# Side chains at a minibinder interface

The target is a DUF2846 domain-containing protein from Vibrio: MFNFSNGFYMKRICLLLGLTLVLAGCASTNTDASKSATLQNQKIKDGENKHSLMFRTVNGKKLEIPIFTTPYKATHLVSAGTSSLDIEVTHTSNTTEVVWASRFEVEINLVAGEKYFIKANETNWCINMTVVNAKGEEVSSKQSKPLYPFISMNHMKDRSLMERVLNKVKNAKCESI

The starting design is a 77-residue minibinder: MKKKKEYIVIIFEKPPTNKKPIKTDNPAVKEVLKLGDFTLLSLKEDKGEDYTNIILDVESKDGDFGATIILVKLKEQ

The site centres on a target strand, Y148 to I151, which pairs with the binder's first strand. Nearby, helical parts of the target present M153, M156 and K157 to the binder's helix, and L166, V169 and K170 to its strands. All structures and outcomes here are computed predictions, with no binding measured. Each mutant is made from the best design so far, called the template, and compared with it.

## The patch around target L166 and K170

Q: Binder F38, on the second strand, rests against target L166. What does F38Y do?

A: It ranks worse, and the template stays. The mutant cannot be placed reliably on the target. The added hydroxyl may be poorly suited to a nonpolar neighbour.

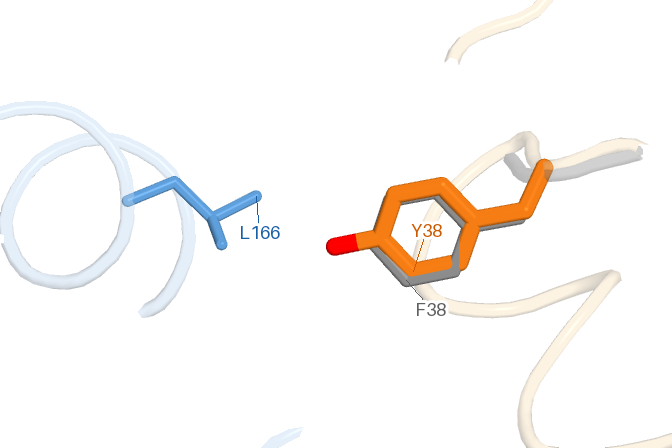
F38Y laid onto the template's pose near target L166, with the old side chain gray, the new one orange and target residues blue. Each close-up shows one of several predicted models, with close polar atoms joined by dashes; the discussion ignores those that don't recur across predictions.

Q: Binder E13, on the first strand, touches target K170. How does E13P fare?

A: It is predicted to improve binding and becomes the template. The pose shifts and P13 meets target V169, while binder I11 and F65 lose touch with target L166. Proline may help by restraining the backbone and offering a nonpolar ring.

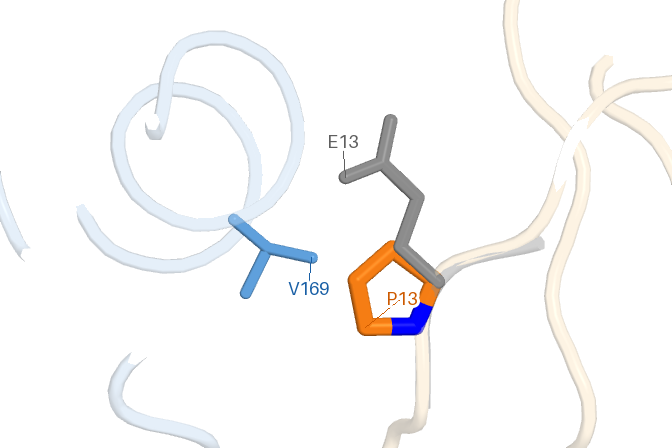
E13P near target V169, with the old binder laid onto the new pose.

Q: Binder F65, on the fourth strand, lies against target V169 and K170. What follows from F65I?

A: Predicted binding is greatly diminished, and no dependable pose emerges. Isoleucine is also hydrophobic, so the ring's reach or flat face probably matters.

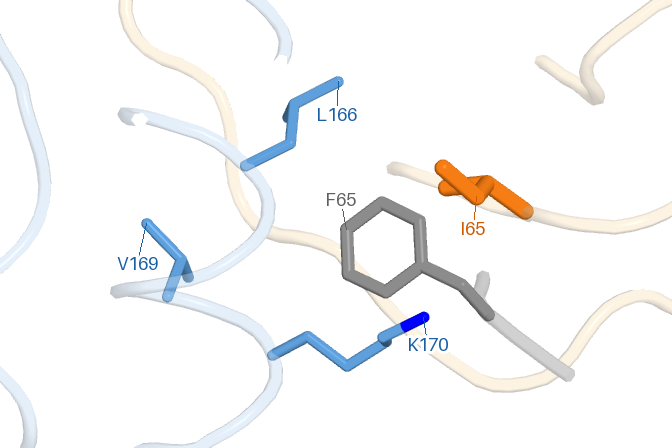
F65I with target L166, V169 and K170.

Q: Binder D64, in a loop, forms a salt bridge with target K170, while I70 on the fourth strand has no lasting target contact. What about D64F+I70R?

A: The ranking is about the same, so neither mutation is kept. Neither new side chain engages the target steadily. Binder F65 regains target L166, and binder V9 loses target M153. The salt bridge appears dispensable, although the mutations could offset each other.

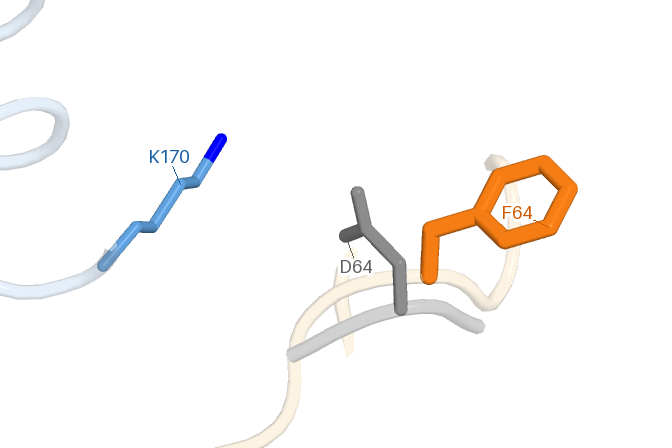
D64F with target K170.

## The paired strand and the fourth strand

Q: Binder F12, on the first strand, leans on target Y148. Where does F12M rank?

A: It ranks better and is carried forward. M12 still touches Y148, in a shifted pose. The contacts do not explain the gain, though flexible methionine may settle more easily than a rigid ring.

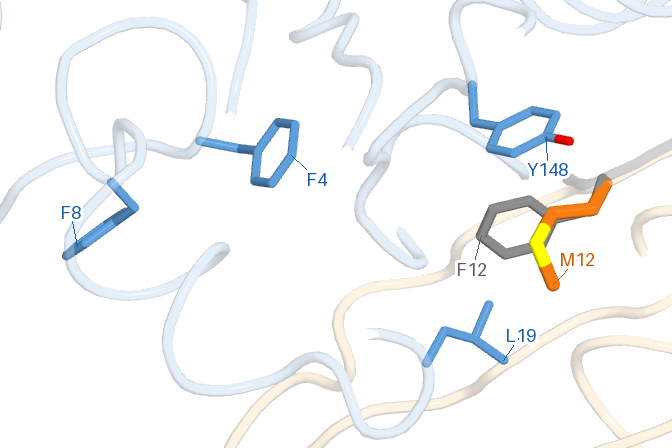
F12M with target F4, F8, L19 and Y148.

Q: Binder E6, in a loop, grazes target N154. Binder V9 forms a backbone hydrogen bond with target I151 and nestles against I151 and M156. What does E6I+V9K do?

A: The pair is predicted to impair binding severely, leaving no reliable pose. Placing lysine's charge among nonpolar side chains is a likely cost, but its effect cannot be separated from that of E6I.

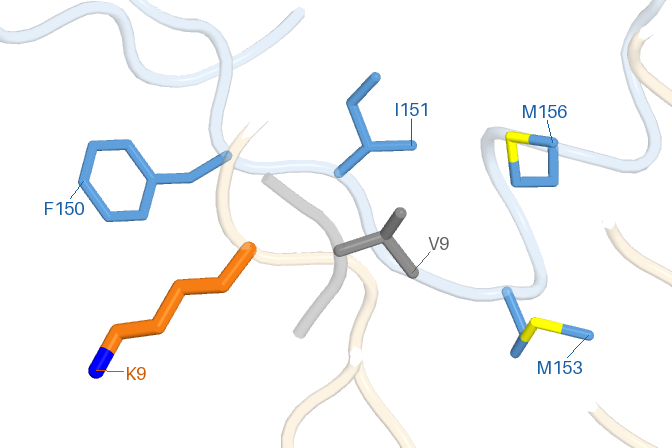
V9K with target F150, I151, M153 and M156.

Q: On the binder's fourth strand, F65 touches target V169 and K170, and V72 touches target L16. How does F65D+V72W fare?

A: This mutant ranks far worse, and its placement is uncertain. Losing the F65 ring could be enough, as F65I suggests, though tryptophan's bulk may contribute.

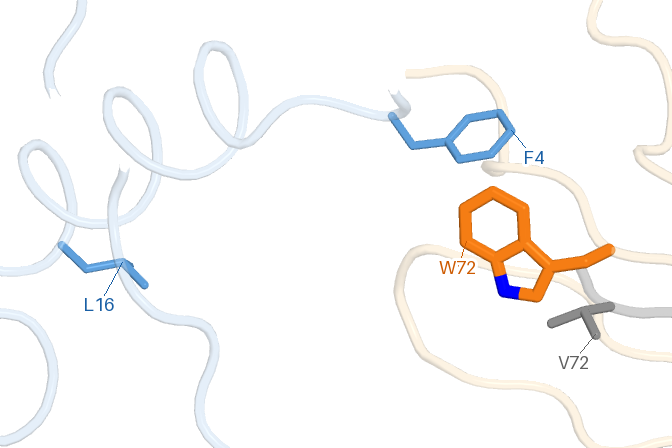
V72W with target F4 and L16.

Q: Binder V9 still sits against target I151 and M156. What happens with V9Y alone?

A: Predicted binding diminishes sharply, with no convincing pose. Tyrosine is probably too large for a spot where the backbones must approach closely enough to hydrogen bond.

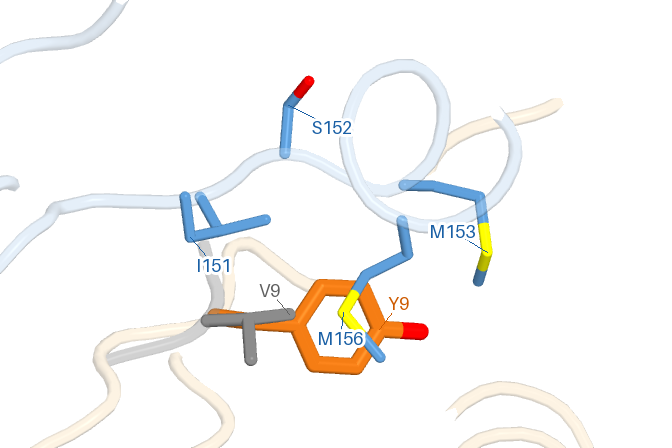
V9Y with target I151, S152, M153 and M156.

## The binder's helix and its sheet

Q: Binder V32, on the helix, contacts target M153 and M156, while binder V72 contacts target L16. What comes of V32L+V72E?

A: Together they are predicted to boost binding, and both enter the template. In a shifted pose, L32 keeps both methionine contacts and E72 forms a salt bridge with target R103. Binder L35 and L71 now reach target M153, while binder I11, E31 and F65 lose side-chain packing with target P149, M153 and V169, respectively. Fuller hydrophobic packing, the charge pair or both could be responsible.

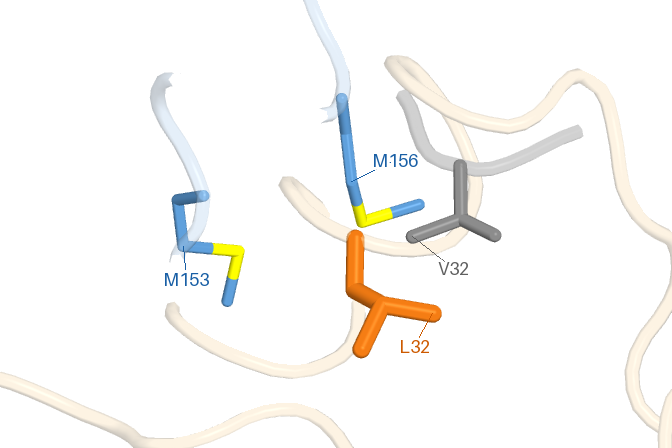
V32L with target M153 and M156.

Q: Binder I11 makes a backbone hydrogen bond to target P149 and touches I151 and L166. Binder F38 just brushes target M156. What does I11N+F38Y do?

A: It ranks far worse. The binder adopts a different pose, with N11 only skimming target A172 and C174, and Y38 skimming target L166 and V169. Polar asparagine plausibly removes a hydrophobic anchor for the strand pairing, although F38Y was already unfavorable alone.

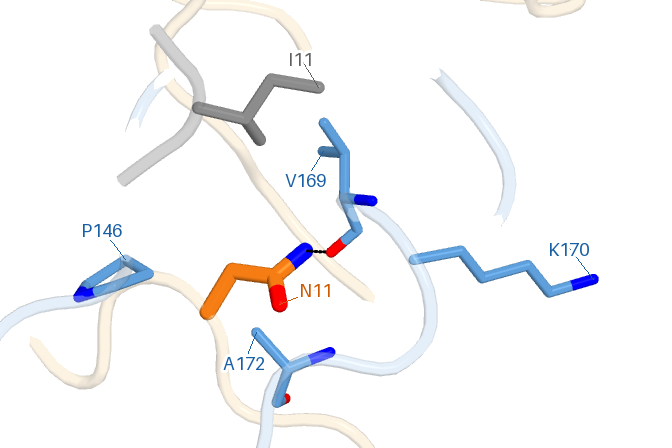
I11N near target P146, V169, K170 and A172, with the old binder laid onto the new pose.

Q: On the binder's first strand, I8 lies against target F150 and M12 against target Y148. How does I8T+M12F compare?

A: It is predicted to impair binding greatly. Both new residues keep those partners, but binder I11 trades packing with target I151 for P149, and binder E31 replaces L35 and L71 at target M153. Threonine offers less nonpolar surface and M12F undoes an earlier gain, so either may contribute.

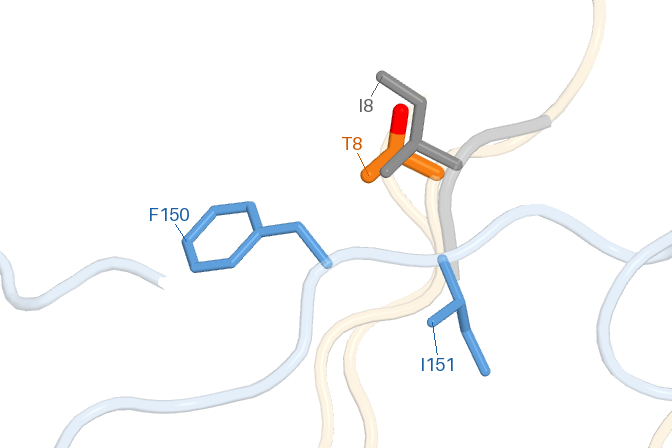
I8T with target F150 and I151.

Q: Binder M12 meets target Y148, and binder L32 meets target M153 and M156. What about M12W+L32F?

A: The mutant ranks far worse and has no trustworthy pose. Either aromatic side chain might crowd the interface, and this pair cannot tell us which.

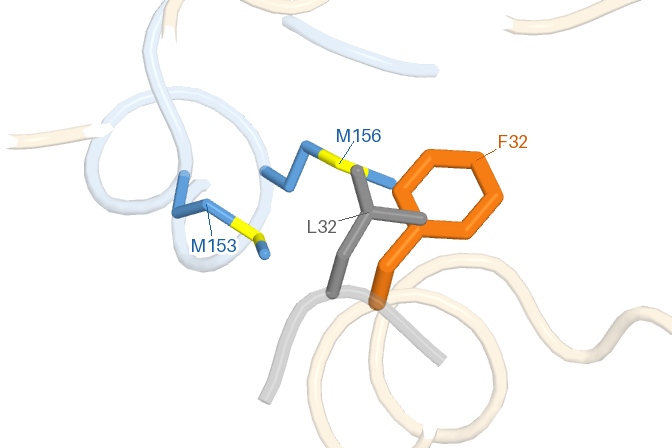
L32F with target M153 and M156.

## Around target F150 and M153

Q: Binder I8 rests on target F150. What is the effect of I8F?

A: Binding is predicted to diminish steeply. The pose shifts and F8 only grazes target I151. Binder L35 and L71 leave target M153, and the salt bridge to target R103 breaks. Binder I11 and E31 regain packing with target P149 and M153, respectively. The ring seems to fit poorly where branched isoleucine sat.

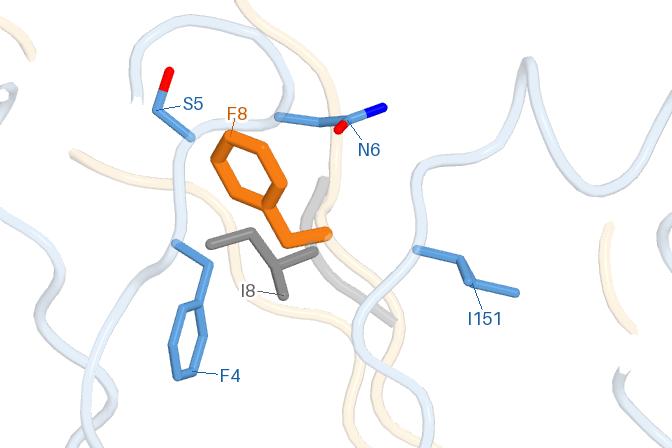
I8F near target F4, S5, N6 and I151, with the old binder laid onto the new pose.

Q: Binder L32 lies against target M153 and M156. Where does L32Y rank?

A: Far worse than the template, and no pose can be assigned with confidence. Along with the mutant containing L32F, this suggests that the spot suits an aliphatic side chain better than a bulky ring.

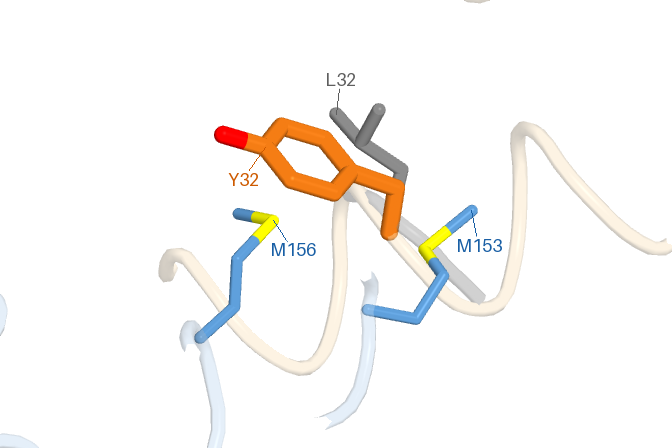
L32Y laid onto the template's pose near target M153 and M156.

Q: With binder I8 still against target F150, what does I8W do?

A: It is predicted to impair binding and is not kept. W8 touches target F150, I151 and S152 in a shifted pose. Binder I11 swaps packing with target I151 for P149, binder E31 replaces L35 at target M153, and the salt bridge to target R103 is lost. Wider local contact apparently comes at the expense of the fit elsewhere. Size alone cannot be the reason, since the smaller phenylalanine costs more.

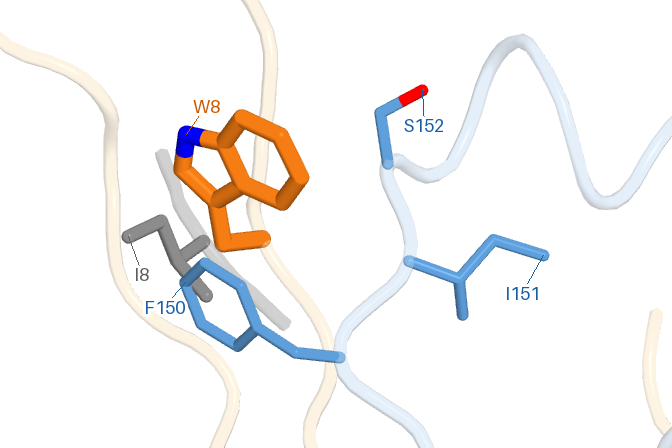
I8W with target F150, I151 and S152.

## The whole interface

The best design carries F12M+E13P+V32L+V72E, ranks far better than the start and has a confidently predicted interface.

Its sequence is: MKKKKEYIVIIMPKPPTNKKPIKTDNPAVKELLKLGDFTLLSLKEDKGEDYTNIILDVESKDGDFGATIILEKLKEQ

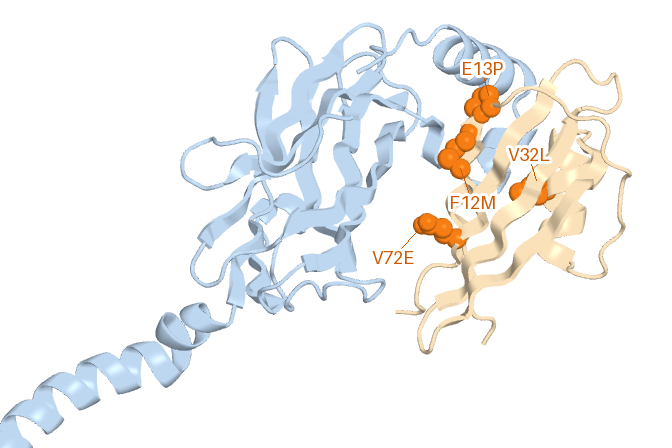
The final complex, with the target pale blue, the binder pale orange and side chains that differ from the start as orange spheres.

The predictions favor a hydrophobic binder strand paired with the target's strand. Binder V9 and I11 supply backbone hydrogen bonds to target I151 and P149, while binder I8 and I10 cover target F150. Branched aliphatic side chains suit this stretch, followed by methionine at 12 against target Y148 and proline at 13 against Y148 and V169.

Around that strand, they favor leucines at binder 32 and 35 against target M153 and M156, and phenylalanine at binder 65 against target L166 and K170. Glutamate at binder 72 pairs with target R103, though its benefit is seen only together with V32L.

The predictions argue against aromatic rings at binder 8, 9 and 32, tyrosine at 38, and losing the ring at 65. Polar or charged replacements at 8, 9 and 11 also look unfavorable, although that evidence comes from combined mutations.